A nanobody against an Acinetobacter NlpC/P60 domain

The surface covered by this nanobody (VHH) lay mostly near the C-terminus of its target, an NlpC/P60 domain-containing protein from Acinetobacter. It comprised a largely hydrophobic loop, the strands on either side and a few nearby charged residues. All structures and binding effects described here were computed, and none was measured.

Target sequence: MIEQLLNRERRADYDCQDFVNEAWELITGEDLAQRLLDHQNHRKLLERLDEPVSPCLVYFSSARYENHVGLFYSGKVLHLANAAQYVPLDLIFGFDQCEFYR

Starting nanobody: QVQLQESGGGLVQAGGSLRLSCAASGTTSSIKARGWYRQAPGKEREFVAAIYSDGSTFYADSVKGRFTISRDNAKNTVYLQMNSLKPEDTAVYYCAVRLATRDIRVRPDYWGQGTQVTVSS

Backbone model:
Amino acid sequence: MIEQLLNRERRADYDCQDFVNEAWELITGEDLAQRLLDHQNHRKLLERLDEPVSPCLVYFSSARYENHVGLFYSGKVLHLANAAQYVPLDLIFGFDQCEFYR
Amino acid sequence: QVQLQESGGGLVQAGGSLRLSCAASGTTSSIKARGWYRQAPGKEREFVAAIYSDGSTFYADSVKGRFTISRDNAKNTVYLQMNSLKPEDTAVYYCAVRLATRDIRVRPDYWGQGTQVTVSS
């Protein structure tokens, strides 16, 4: 299922959020862009989690770098660096903290 | 505090090999994972390879079969053997370590200064 996602590459018009939107829809059948809009407008808030569940959003933040987003799925994280990767959460370095949402 | 020192970078022709080393010092007992990242001009830093304290390894798809991560626990050193090098492997290579924490939302890591790898065509 997710193997088709692993050839994605970062482009000027395709970033980490676009990748996660695509992956979320493939895995869950939901339109994440609409879900995020509903959250931003307080129509249906995302649930903050203390621990990851499969699937959930992972937001990465740092004092030094721009924020990043991934999708936790089946024990690893789907995210777009220069290209798509599917790696354990611990191996996504460069961020001071992360938060989990569903 | 963990200090990391990379070595082994340089200029090599396509098809060649290099071996990078990363020696760790300081308070190293809590290191959970050790890895290599790289950053090419105009690109984001990206994962290359890592080894956990239990010996399990992970690789980016772009380097699988060409790069091998290994370690020498007695020297507190991790290595990256890079074979069949391509011009697109040209980047600054960074050593990094992840410390274990009780709260996985807190992500303490330490970085080396980086070592340049240049692969000419």

Numbering runs sequentially along each chain, without an antibody scheme. Initially, the nanobody's framework and CDRs gathered around target D90, L91 and F93 in the loop, while CDR3 also ran along the strand from target D96 to F100. Each design was made from the baseline, the best sequence up to that point.

1. The K32N variant, altered in CDR1, was predicted to bind far less strongly than the baseline. The lysine had rested against target D90 in a salt bridge; with asparagine, the nanobody could not be placed reliably. A short, neutral amide cannot replace that charge pairing, which probably explained the loss.

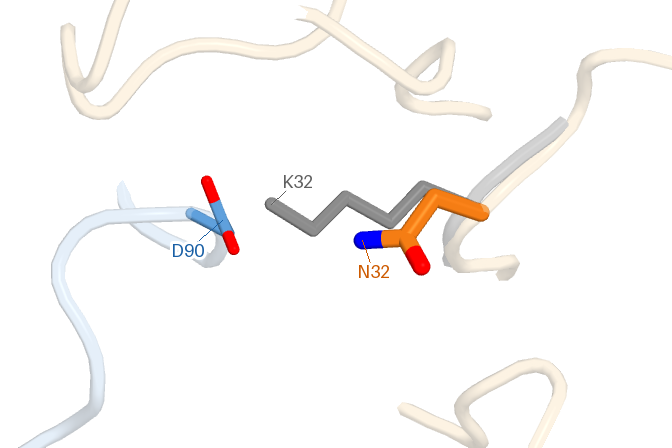
K32N overlaid on the earlier pose near target D90, with the old side chain gray, the new one orange and target residues blue. Here and below, any dashes link polar atoms that lie close in one sampled model; the text goes by what most predictions agree on, which may be fewer bonds.

2. Swapped into CDR3, D109E boosted predicted binding. Glutamate kept the aspartate's hydrogen bond to the backbone of target G94 and also lay against target F93, so its extra methylene may have helped cover the ring. Elsewhere, binder Y52 gained a hydrogen bond to target D90, while binder Y37 lost one to F93 and binder W111 lost contact with G94. This design became the baseline.

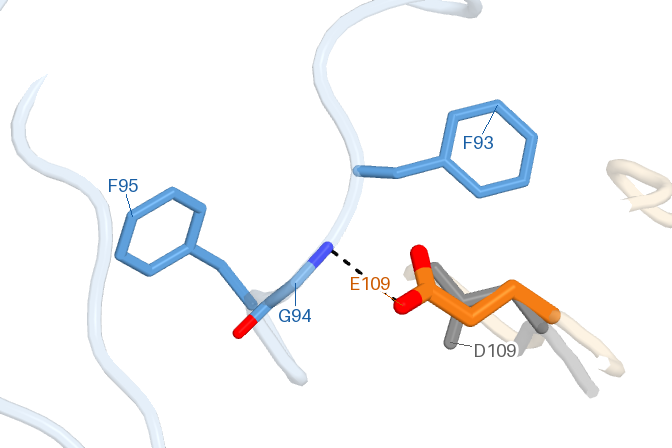
D109E beside target F93, G94 and F95.

3. As far as predicted binding went, R105L in CDR3 was detrimental. The arginine had formed a salt bridge with target D50 and leaned on target C98 and F100. Leucine retained the backbone hydrogen bond with C98 and the F100 contact, but not the salt bridge. That pairing apparently outweighed any repulsion between the arginine and nearby target R48.

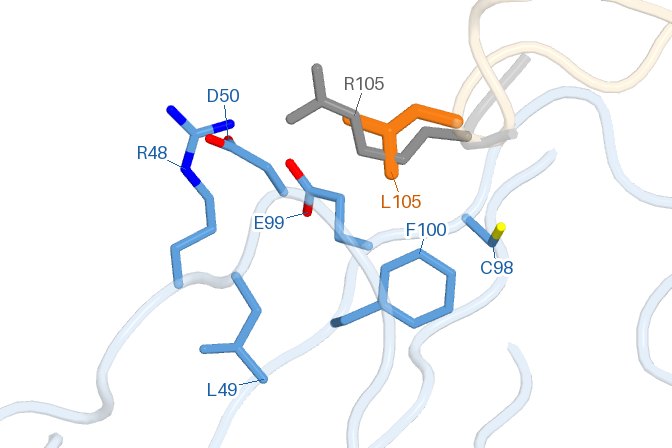
R105L with target R48, D50, C98 and F100.

4. Carrying R105Y, the nanobody formed a far weaker predicted interaction than the baseline, and no dependable binding arrangement emerged. Tyrosine, like leucine, offered target D50 no positive charge, and its rigid ring may also have fitted poorly where a flexible chain had lain.

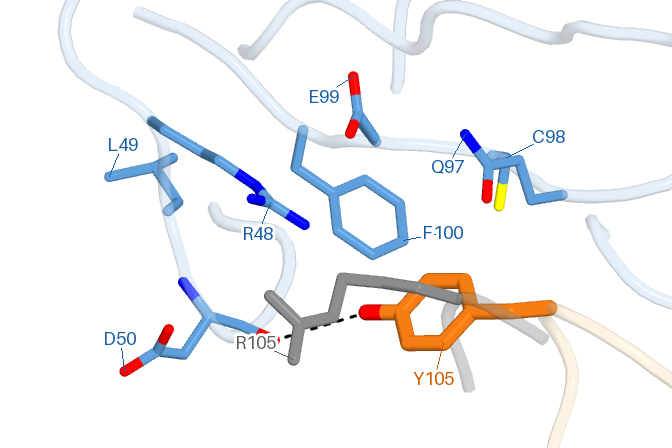
R105Y with target D50, C98 and F100.

5. The R107A variant, also in CDR3, was predicted to bind about as strongly as the baseline. The arginine had touched target F60, L89 and D96 through C98, hydrogen bonding to the backbones of L89, I92 and D96. Alanine made no persistent contact, and the salt bridge from binder E44 to target R10 disappeared too. The contacts did not explain why so much could go at so little cost. The baseline kept its arginine.

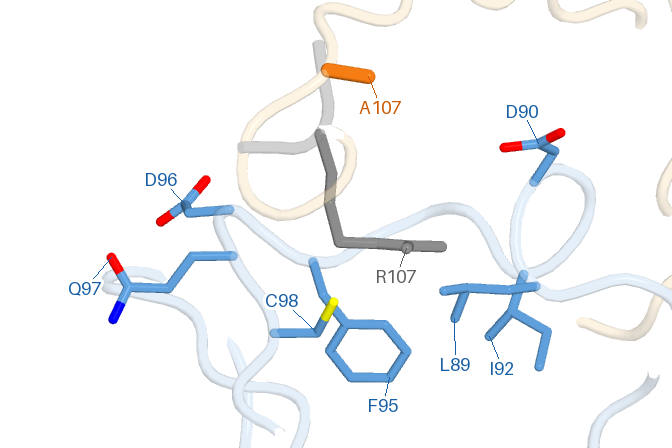
R107A with target L89, I92, D96 and C98.

6. Introducing E109T left predicted binding essentially unaltered. Threonine still touched target F93 but gave up the hydrogen bond to G94, amid mixed gains and losses elsewhere. Since aspartate had made that bond and fared worse than glutamate, covering F93 looked like the more useful job here. Glutamate stayed.

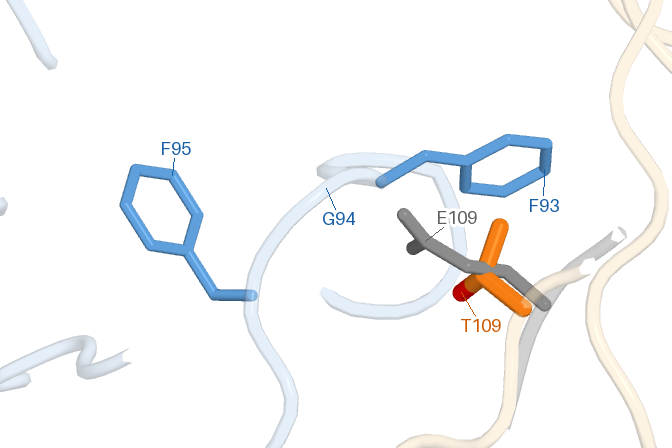
E109T beside target F93 and G94.

7. For predicted binding, R98W in CDR3 was severely detrimental, leaving no credible model of the complex. The arginine had lain against target D90 and F93 and donated hydrogen bonds to the backbones of D90 and I92. A bulky indole with a lone donor probably could not engage those carbonyls as a guanidinium group did.

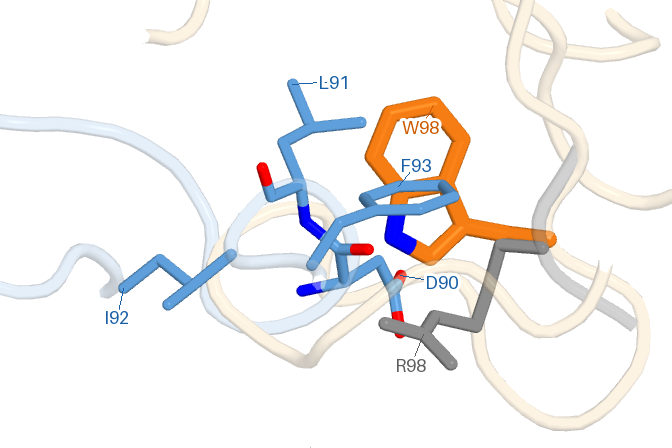
R98W overlaid on the earlier pose at target D90, I92 and F93.

8. With R107H, the modelled interaction was weaker than the baseline's. Histidine kept contact with target L89, Q97 and C98 and the backbone bond with D96, but lost F60 and the hydrogen bonds to L89 and I92. Alanine had lost these without penalty, so perhaps the ring itself was awkward to accommodate.

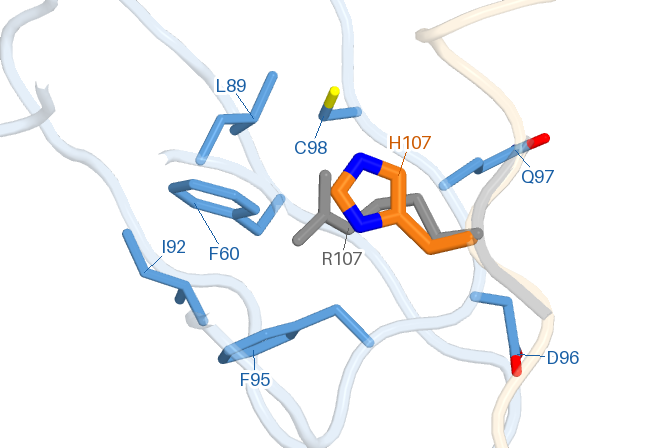
R107H with target F60, L89, I92 and D96.

9. The variant combining K32R in CDR1, Y52W in CDR2 and A96V in CDR3 was predicted to bind more strongly than the baseline. R32 preserved the salt bridge with target D90. W52 gave up tyrosine's hydrogen bond to D90 and lay against target P88 as well as L91, while V96, like alanine, touched target F93. Binder Y37 also recovered its hydrogen bond to F93. Larger nonpolar surfaces plausibly suited this hydrophobic loop, but no mutation could be credited individually. All three entered the baseline.

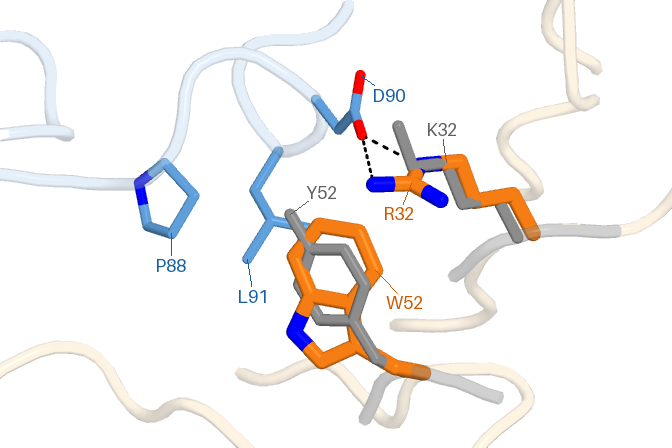
Y52W and K32R with target P88, D90 and L91.

10. Placed in the new baseline, R34M in CDR1 impaired predicted binding. Neither side chain had lasting contact with the target, yet binder Y37 lost its hydrogen bond to target F93, and framework K43 and E44 lost contact with target N82 and A81, respectively. The arginine may have supported the binding face indirectly.

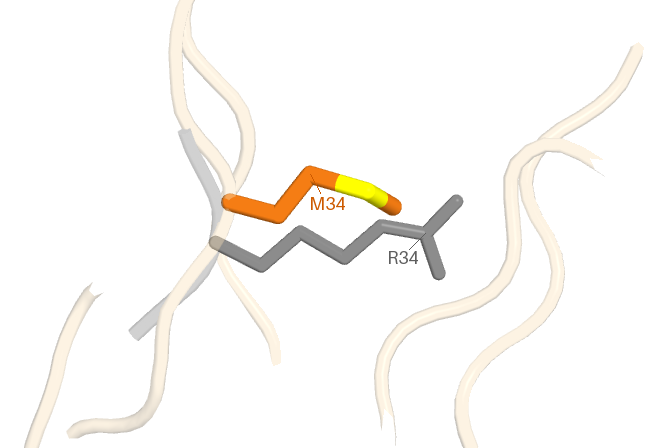
R34M, with no target residue near enough to draw.

11. Together, I104S, V106G and E109P in CDR3 were highly detrimental to predicted binding, and the complex could not be modelled with confidence. The isoleucine had nestled against target P52, L89 and F100, the valine had only grazed target D96, and the glutamate had engaged target F93 and G94. Lost hydrophobic contact or an altered CDR3 backbone could each have been responsible.

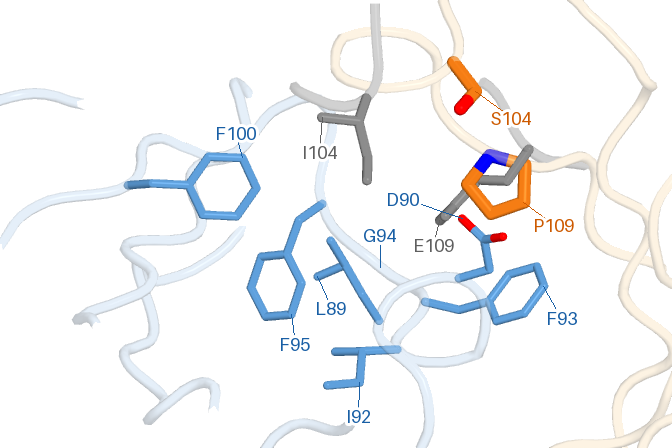
I104S and E109P overlaid on the earlier pose near target L89, F93, G94 and F100.

12. Carrying F58M in CDR2 with R105D and R107K in CDR3, the nanobody made a much weaker predicted interaction. Methionine kept phenylalanine's contacts with target V87 and P88 but lost K76 and L91, and neither D105 nor K107 held on to the target. Bringing a negative charge toward target D50 was a likely problem, though it was not tested alone.

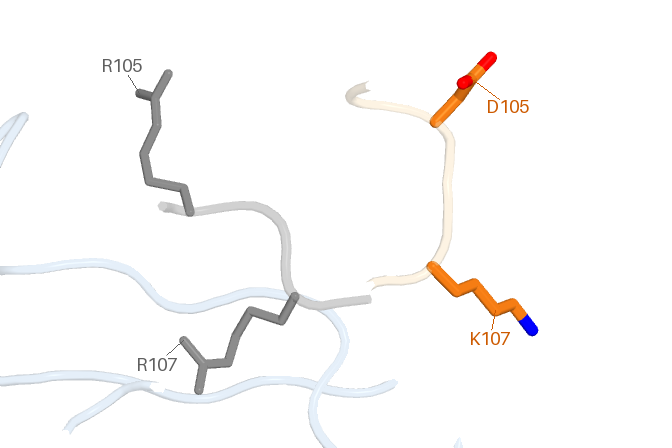
R107K and R105D, with the old binder overlaid on the new pose and no target residue near enough to draw.

13. The T28I variant in CDR1 was predicted to bind about as well as the baseline. Neither residue engaged the target consistently, so the added hydrophobicity presumably had nothing to act on. Threonine was retained.

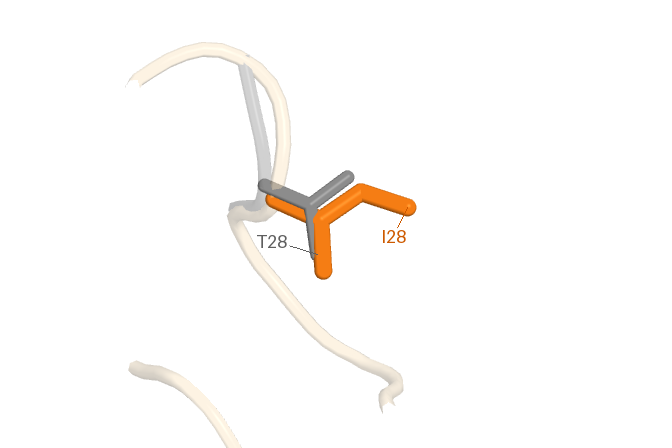
T28I, with no target residue within drawing range.

14. Swapped into the baseline, R105K did not appreciably change predicted binding. Lysine preserved the salt bridge with target D50, the backbone bond with C98 and the contacts with C98 and F100. Set against leucine and tyrosine, this suggested that a long, positive side chain was what mattered. Arginine remained.

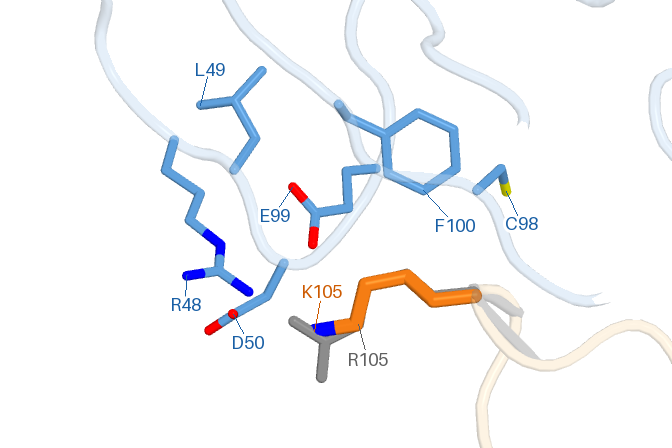
R105K with target D50, C98 and F100.

15. In combination, A50I in CDR2 with R98F and R107I in CDR3 was very damaging to predicted binding, yielding no trustworthy placement. The alanine had sat against target L91, where isoleucine may have been crowded, and neither of the other replacements could supply arginine's side-chain hydrogen bonds to the target loop. R98F echoed the aromatic substitution in design 7, but the blame could not be apportioned.

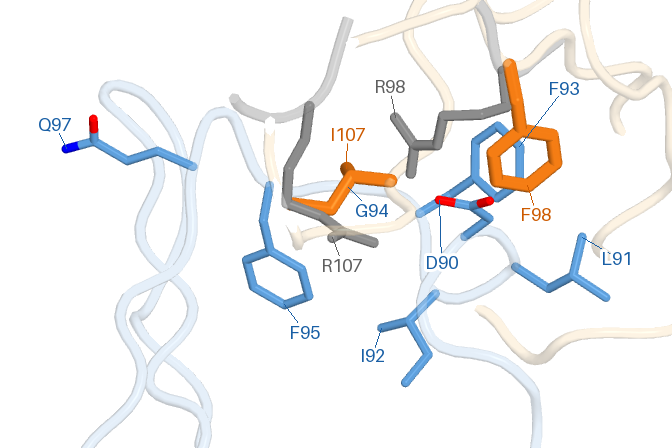
R107I and R98F overlaid on the earlier pose near target D90, I92, F93 and Q97.

16. With A100P in CDR3, the modelled interaction was stronger than the baseline's. Neither residue made sustained contact with the target, so the contacts offered no explanation; proline may have stiffened CDR3 in a suitable shape. The mutation was kept.

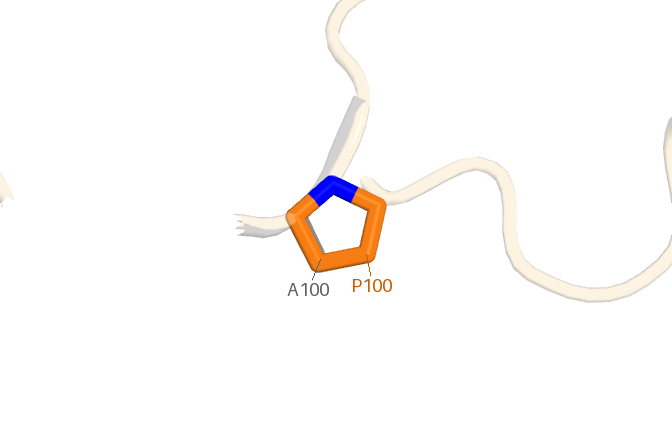
A100P, with no target residue near enough to draw.

Design 16 was the best overall. It carried K32R, Y52W, A96V, A100P and D109E, had a confidently modelled interface and was predicted to bind far better than the starting nanobody.

Final sequence: QVQLQESGGGLVQAGGSLRLSCAASGTTSSIRARGWYRQAPGKEREFVAAIWSDGSTFYADSVKGRFTISRDNAKNTVYLQMNSLKPEDTAVYYCVVRLPTRDIRVRPEYWGQGTQVTVSS

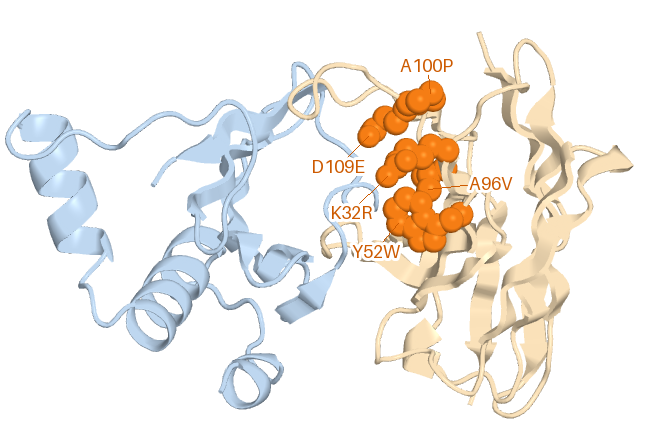
The whole final complex, with the target pale blue, the binder pale orange and side chains differing from the start as orange spheres.

The predictions favored long, positive side chains at binder positions 32 and 105, facing target D90 and D50, and arginine at 98 to hydrogen bond to the loop backbone. They also favored covering target P88, L91 and F93, as binder Y37, F47, W52, F58 and V96 did, with glutamate or threonine at 109. Binder I104 rested against target F100, although its contribution was never isolated. Away from direct contact, arginine at 34 and proline at 100 were preferred, while position 107 tolerated alanine despite arginine's extensive contacts. The changes to avoid, by these predictions, were removing the positive charge at 32 or 105 and putting an aromatic ring at 98 or histidine at 107.